The target was alpha-elapitoxin-Ast2a from Hydrophis stokesii.

Target sequence: LSCYLGYKHSQTCPPGENVCFVKTWCDGFCNTRGERIIMGCAATCPTAKSGVHIACCSTDNCNIYAKWGS

Starting minibinder sequence: SRAMIYENLEEAIRLLRKAGWTEAAEEVRELVETMDEKAVKRELKEIAKEKGKKLRIIAWNIVEGILNLIQGNEEEAMIDVDSGLIKLELALQ

The predicted pose of the binder on its target:
């Protein structure tokens, strides 16, 4: 499995990490910088806390950010 | 990595020019070349005055990433520059 780790940067995930994710959130600066975005590999879909959005998928490089979350 | 952050900053400059935001691209170029914390902070104040919402948000992410890079906060710098680039790509669609 390969996942994006950032802007157009993908890597084969370490053994045991079979999920790609996109994590987005606002840290009080959404009107200034918009959402913060991180991408990566994980063993299981990370659990989202309040105010955090996580989308998971399991195909090569599936973890894309496709819209402005304004 | 620091090298990857610089690669992404070069790409940000290229995409800003492609989007027609040439003045912003040249300001980012100068900040990357000088790595002057005072100049970066001054530019953030000017970006806050920008009336175009997309350019304001994109430019803020990129220039804040440069500030974090100067201050040694490489993880935050990478998040900033990546977030800016992702949004810039969407703006070009």
């Amino acid at each position: 499995l390969s996942c994006y780790l950032g802007y157009k940067h993908s890597q084969t995930c370490p053994p045991g990490e079979n999920v790609c994710f996109v994590k987005t959130w606002c840290d009080g600066f959404c009107n200034t910088r918009g959402e913060r975005i991180i991408m990566g590999c994980a063993a299981t879909c990370p659990t989202a806390k309040s105010g955090v959005h996580i989308a998971c998928c399991s195909t090569d490089n599936c973890n894309i950010y496709a819209k402005w979350g304004s | 990595s620091r090298a990857m952050i610089y690669e992404n900053l070069e790409e940000a400059i290229r995409l800003l020019r492609k989007a027609g935001w040439t003045e912003a691209a040249e300001e980012v170029r100068e900040l990357v070349e000088t790595m002057d914390e005072k100049a970066v902070k001054r530019e953030l104040k000017e970006i806050a005055k920008e009336k175009g919402k997309k350019l304001r948000i994109i430019a803020w992410n990129i220039v804040e990433g440069i500030l974090n890079l100067i201050q040694g906060n490489e993880e935050e710098a990478m998040i900033d520059v990546d977030s800016g680039l992702i949004k810039l790509e969407l703006a070009l669609q």

All structures and binding outcomes described here were computed predictions, untested by experiment.

## Variant 1

In I57V+E64D+K87Y, binder I57 had touched target R33 and W68, E64 had paired with R33, and K87 had hydrogen-bonded to R33, E35 and W68. Predicted affinity stayed about the same, and the starting design remained the running best. D64 kept the salt bridge and Y87 lay against target G34, I37, Y65 and W68, but polar contacts lost elsewhere may have offset any gain.

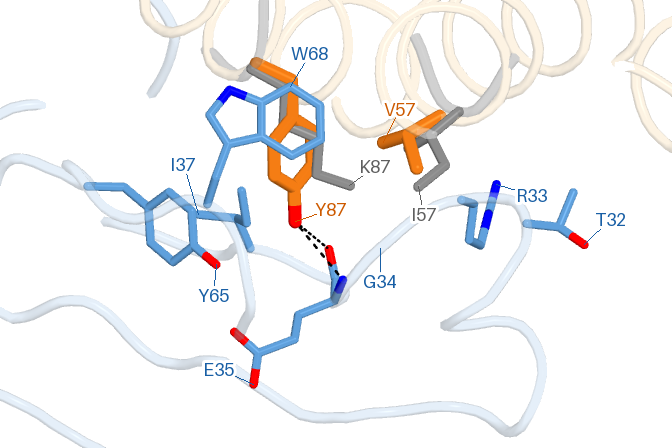
K87Y and I57V, with old side chains gray, new ones orange, and target residues including R33, Y65 and W68 blue. Only one of the repeated predictions is pictured each time, with dashes for its possible hydrogen bonds; the text goes by what most predictions agree on, which may be fewer bonds.

## Variant 2

D82I+L85F replaced binder D82, which rested on target G6 and Y7, and L85, which rested on Y7. This form was predicted to grip less tightly and was dropped. F85 still met Y7, but I82 only grazed the target, suggesting that a branched hydrophobic residue suited this site poorly.

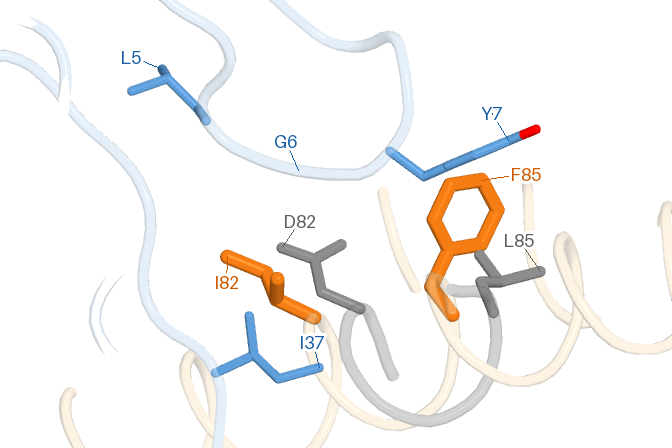
D82I and L85F beside target L5, G6, Y7 and I37.

## Variant 3

Before E76D+D82M+A91I, binder E76 paired with target R36, D82 touched G6 and Y7, and A91 brushed W68. With these substitutions, modelled binding went down. D76 kept its salt bridge, but M82 lost target Y7. Target K8 also lost its pairing with binder E89 and lay near binder R14, a possible source of repulsion.

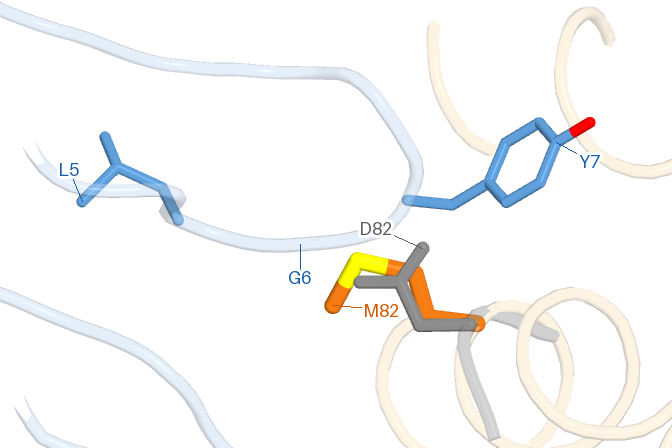
D82M beside target L5, G6 and Y7.

## Variant 4

S83E+K87Y+E89D altered binder S83, hydrogen-bonded to the target I37 backbone; K87, bonded to R33, E35 and W68; and E89, which engaged Y7 and K8. Predicted affinity fell. E83 gained salt bridges to target R33 and R36, but binder E76 lost R36. D89, perhaps too short, lost both the Y7 hydrogen bond and the K8 salt bridge.

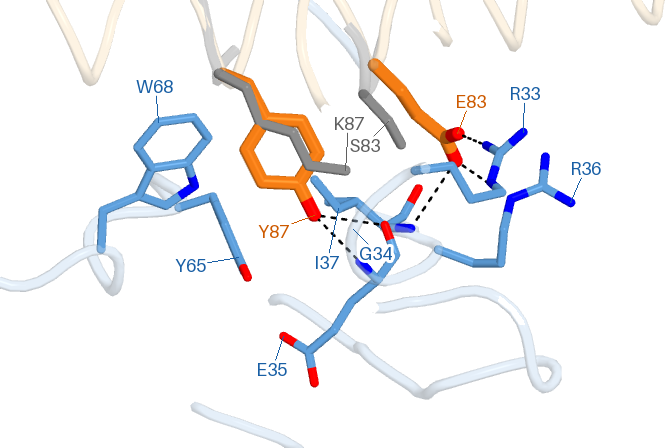
K87Y and S83E near target R33, R36, I37 and W68.

## Variant 5

E64Q+S83W replaced binder residues that formed a salt bridge with target R33 and a hydrogen bond to I37, respectively. The predicted grip was far weaker, and the binder could not be placed reliably. Crowding by tryptophan and loss of the charge pair were both plausible causes.

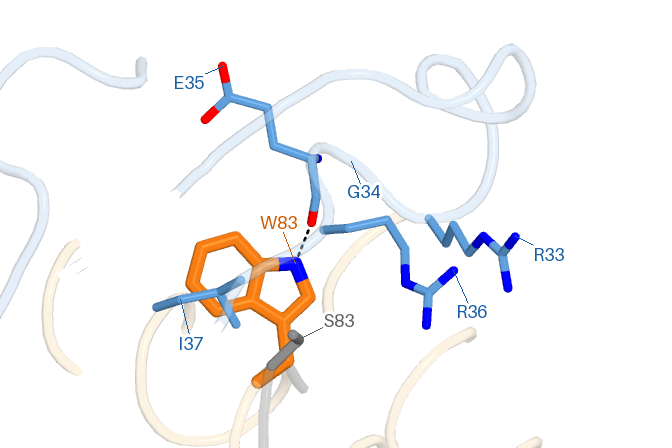
S83W with target residues R33 to I37.

## Variant 6

In I57Y+L90M, binder I57 had contacted target R33 and W68, while L90 had lain along Y65 to W68. When both were changed, computed binding declined. Y57 reached across target C30 to G34, but M90 lost W68 and binder I79 and I86 lost packing, so the larger ring may have shifted the interface.

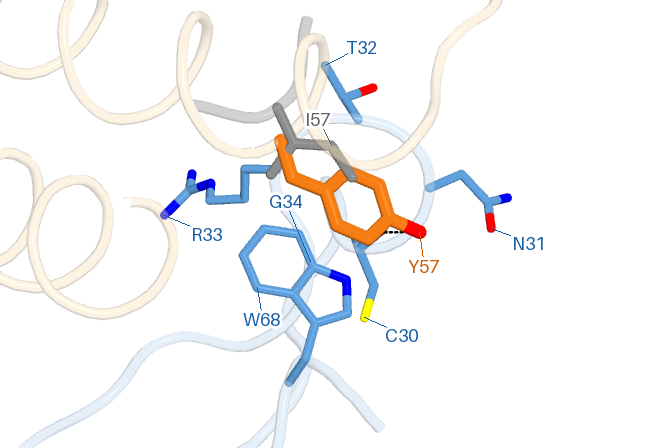
I57Y beside target C30 to G34 and W68.

## Variant 7

I57V+W60Y trimmed binder I57, next to target R33 and W68, and W60, next to T32 and R33. Predicted affinity was essentially unchanged, so the starting design was retained. Both smaller residues kept those partners, suggesting that the extra bulk was dispensable.

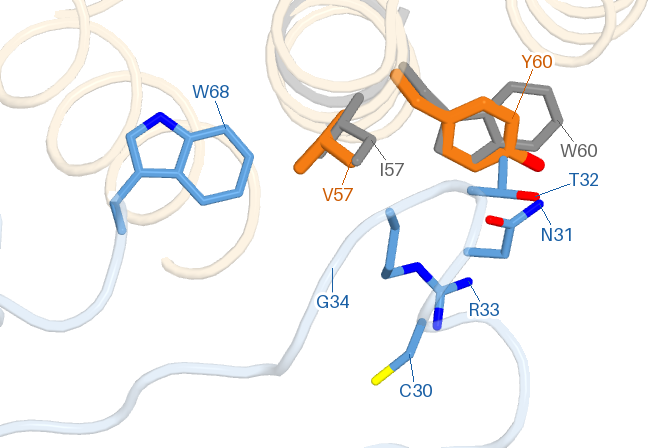
I57V and W60Y near target T32, R33 and W68.

## Variant 8

Before W60Y+D82N+S83N, binder W60 touched target T32 and R33, D82 touched G6 and Y7, and S83 bonded to the I37 backbone. This form was predicted to grip more tightly and became the running best. Y60 kept the same partners, N82 hydrogen-bonded to the Y7 backbone, and N83 both bonded to and rested against I37. Small amides probably suited the exposed target backbone, although no substitution was tested alone.

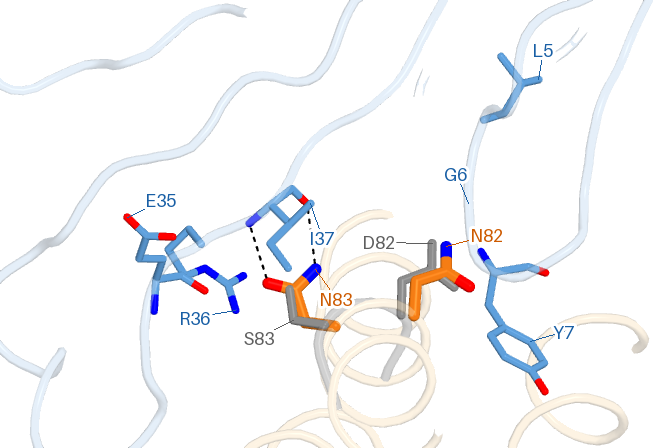
D82N and S83N near target G6, Y7 and I37.

## Variant 9

L85Y+E89L changed binder L85, which touched target Y7, and E89, which engaged Y7 and K8. With these substitutions, modelled binding dropped sharply. Y85 made no lasting contact, and L89 touched Y7 without a hydrogen bond or the K8 salt bridge, probably loosening the hold on this loop.

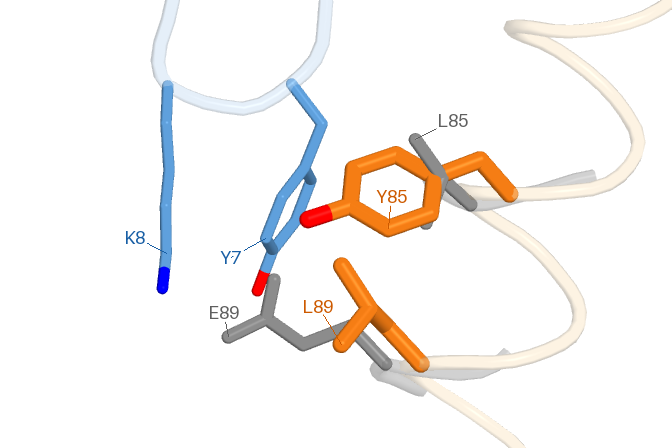
E89L and L85Y with target Y7 and K8.

## Variant 10

In E11Y+K54L+L85W, binder E11 and L85 had both contacted target Y7, and K54 had contacted W68. Predicted affinity fell steeply. L54 retained W68, but Y11 had no stable partner and W85 moved to target G6 and H9. Disrupted packing around Y7 was a likely cause.

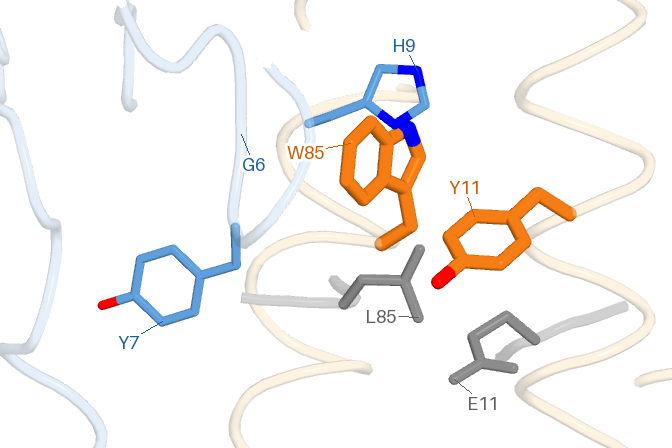
L85W and E11Y with target G6, Y7 and H9.

## Variant 11

N8L+V40A+L67Y involved binder N8, which grazed target Y7, and positions without stable target contact. This form was predicted to grip about as tightly and was not kept. L8 still only grazed Y7 and the others remained uninvolved, consistent with peripheral roles.

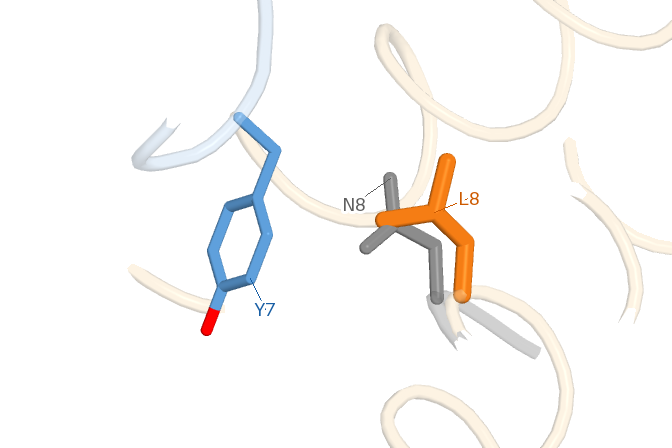
N8L near target Y7.

## Variant 12

I57V+K87Y replaced binder I57, against target R33, G34 and W68, and K87, which bonded to the R33 and E35 backbones and touched I37 and W68. With this pair, computed binding rose slightly, giving a new running best. V57 lost G34, while Y87 kept the E35 bond and nestled among G34, I37, Y65 and W68. The ring may have filled this site better, though the same pair had been neutral alongside E64D in the starting design.

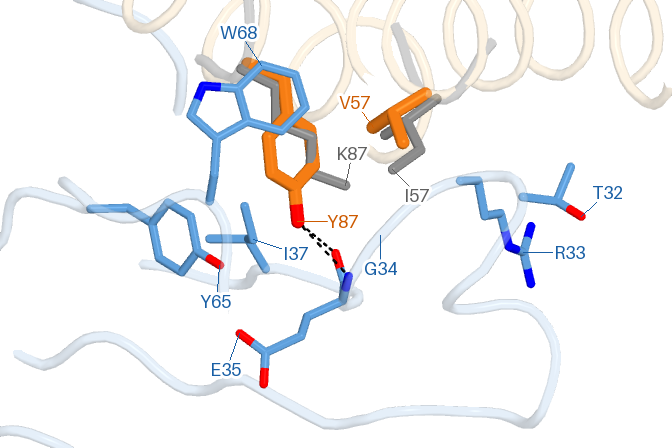
K87Y and I57V near target G34, E35, I37, Y65 and W68.

## Variant 13

Before I79A+D80R+I86W, binder I79 touched target I38, D80 paired with R36, and I86 sat among Y7, I37, M39 and Y65. Predicted affinity went down. A79 lost I38, and W86 exchanged I37 for target I64. R80 paired with target D27 but approached R33 and R36, so repulsion may have compounded the lost packing.

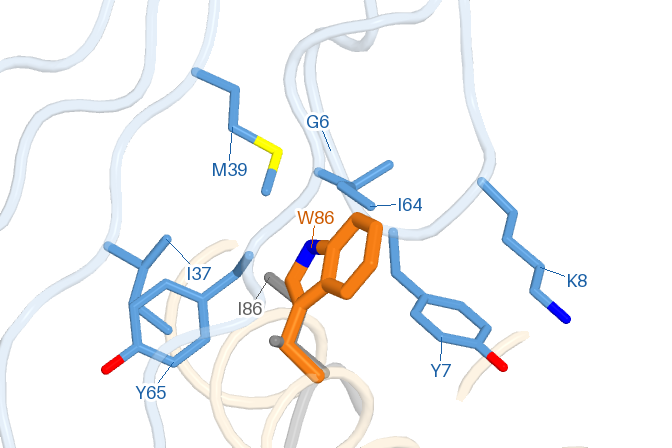
I86W among target Y7, I37, M39, I64 and Y65.

## Variant 14

In N8L+V57I, binder N8 had lacked a stable contact, and V57 had touched target R33 and W68. The predicted grip was slightly tighter, and both substitutions were carried forward. L8 brushed target Y7, I57 regained G34, and binder A91 met W68, although binder E89 lost its Y7 hydrogen bond. Closer packing may have helped, but the contacts did not clearly explain the gain.

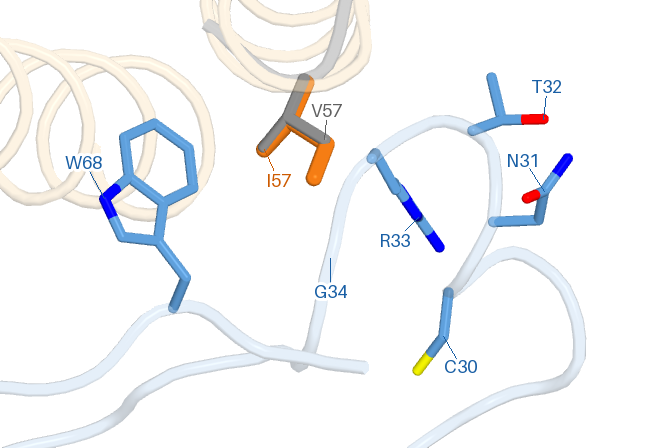
V57I beside target R33, G34 and W68.

## Variant 15

E43A+N82D changed binder E43, which had no stable contact, and N82, which touched target G6 and bonded to the Y7 backbone. Modelled binding stayed about level, and the running best stood. A43 remained uninvolved and D82 preserved both interactions, suggesting that either small polar residue could serve.

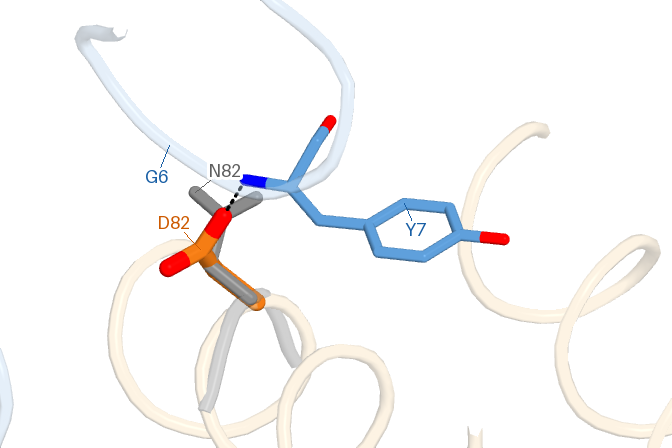
N82D beside target G6 and Y7.

## Variant 16

R56Y+Y87I replaced binder R56, which bonded to the target N31 backbone and touched T32, and Y87, which engaged G34, E35, I37, Y65 and W68. Predicted affinity dropped greatly. Y56 merely skimmed T32, I87 merely skimmed target R33, and binder K54 and I57 lost W68. Either substitution could have unseated this region.

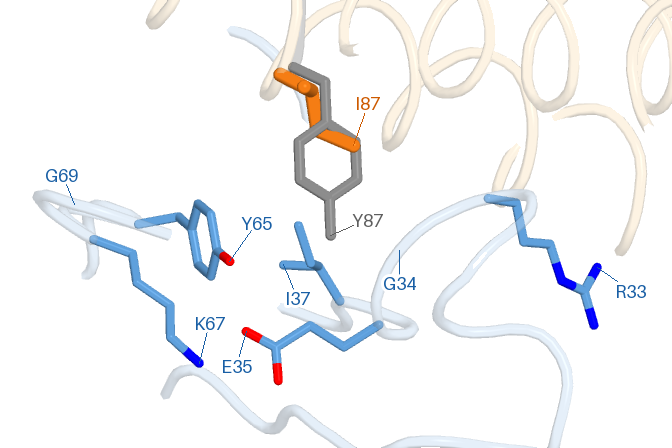
Y87I with target R33, G34, E35, I37 and Y65.

## Variant 17

Before D80W+Y87L+L90Q, binder D80 paired with target R36, Y87 sat among G34, I37, Y65 and W68, and L90 lined Y65 to W68. This form was predicted to hold about as tightly and was not adopted. W80 lay against target R33 and R36, L87 touched Y65, K67 and W68, and Q90 hydrogen-bonded to their backbones. These contacts may have compensated for those lost.

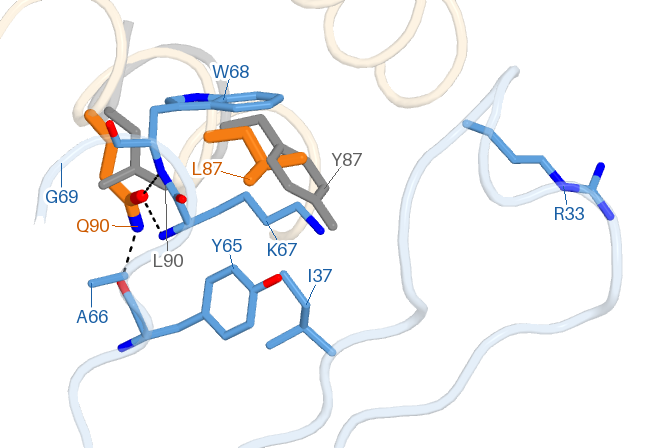
Y87L and L90Q beside target Y65 to G69.

## Variant 18

N83A+Y87K+E89D altered binder N83, bonded to the target I37 backbone; Y87, among G34, I37, Y65 and W68; and E89, against Y7. With these substitutions, computed binding decreased. D89 still touched Y7 and K87 bonded to target R33, E35 and W68, but A83 lacked the I37 hydrogen bond. That loss and the missing ring probably contributed.

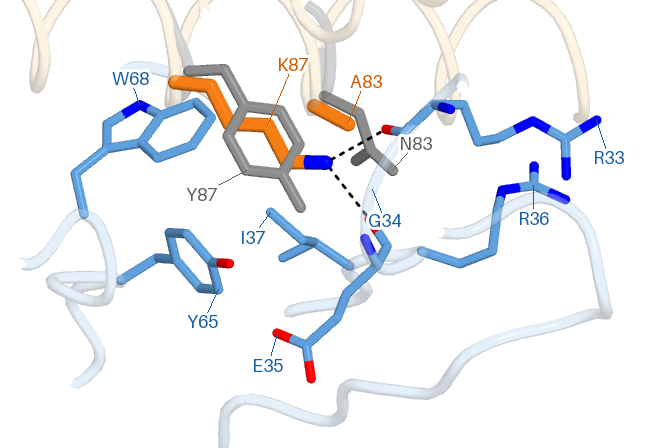
Y87K and N83A near target R33, E35, I37 and W68.

## The resulting design

Variant 14 was the best overall. It carried N8L+W60Y+D82N+S83N+K87Y and was predicted to bind far better than the starting design, with a confidently modelled interface.

Final sequence: SRAMIYELLEEAIRLLRKAGWTEAAEEVRELVETMDEKAVKRELKEIAKEKGKKLRIIAYNIVEGILNLIQGNEEEAMIDVNNGLIYLELALQ

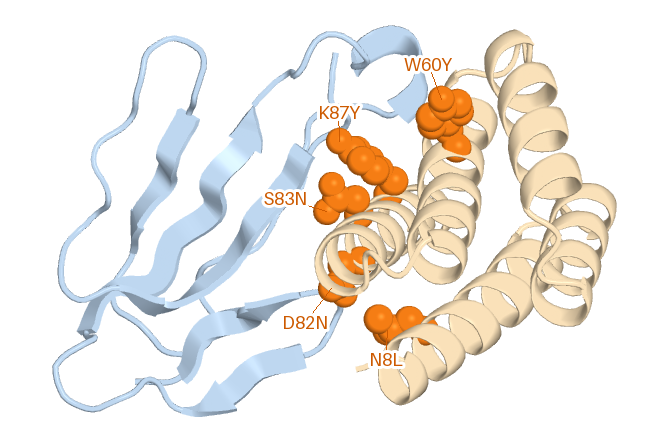
The final complex, with the target pale blue, the binder pale orange and side chains that differ from the start as orange spheres.

## What the predictions favored

The binder's fourth and fifth helices carried most of the interface. The predictions favored small polar residues facing the target backbone: asparagine or aspartate at binder position 82, beside G6 and Y7, and asparagine at 83, beside I37. They favored tyrosine at 87, among target G34, I37, Y65 and W68, although leucine was tolerated alongside D80W+L90Q.

Aliphatic binder residues supplied the surrounding packing, with I57 and L90 against target W68, I79 against I38, and L85 and I86 against Y7. Either tyrosine or tryptophan served at binder position 60. Acidic binder E64, E76 and D80 complemented target R33 and R36, while binder R56 reached the N31 backbone.

Predicted binding was weaker in variants with aromatics at binder positions 56, 57, 85 or 86, hydrophobic residues at 82, alanine, glutamate or tryptophan at 83, arginine at 80, isoleucine at 87, or aspartate or leucine at 89. Because each came with other substitutions, these were choices to treat with caution rather than individually established causes.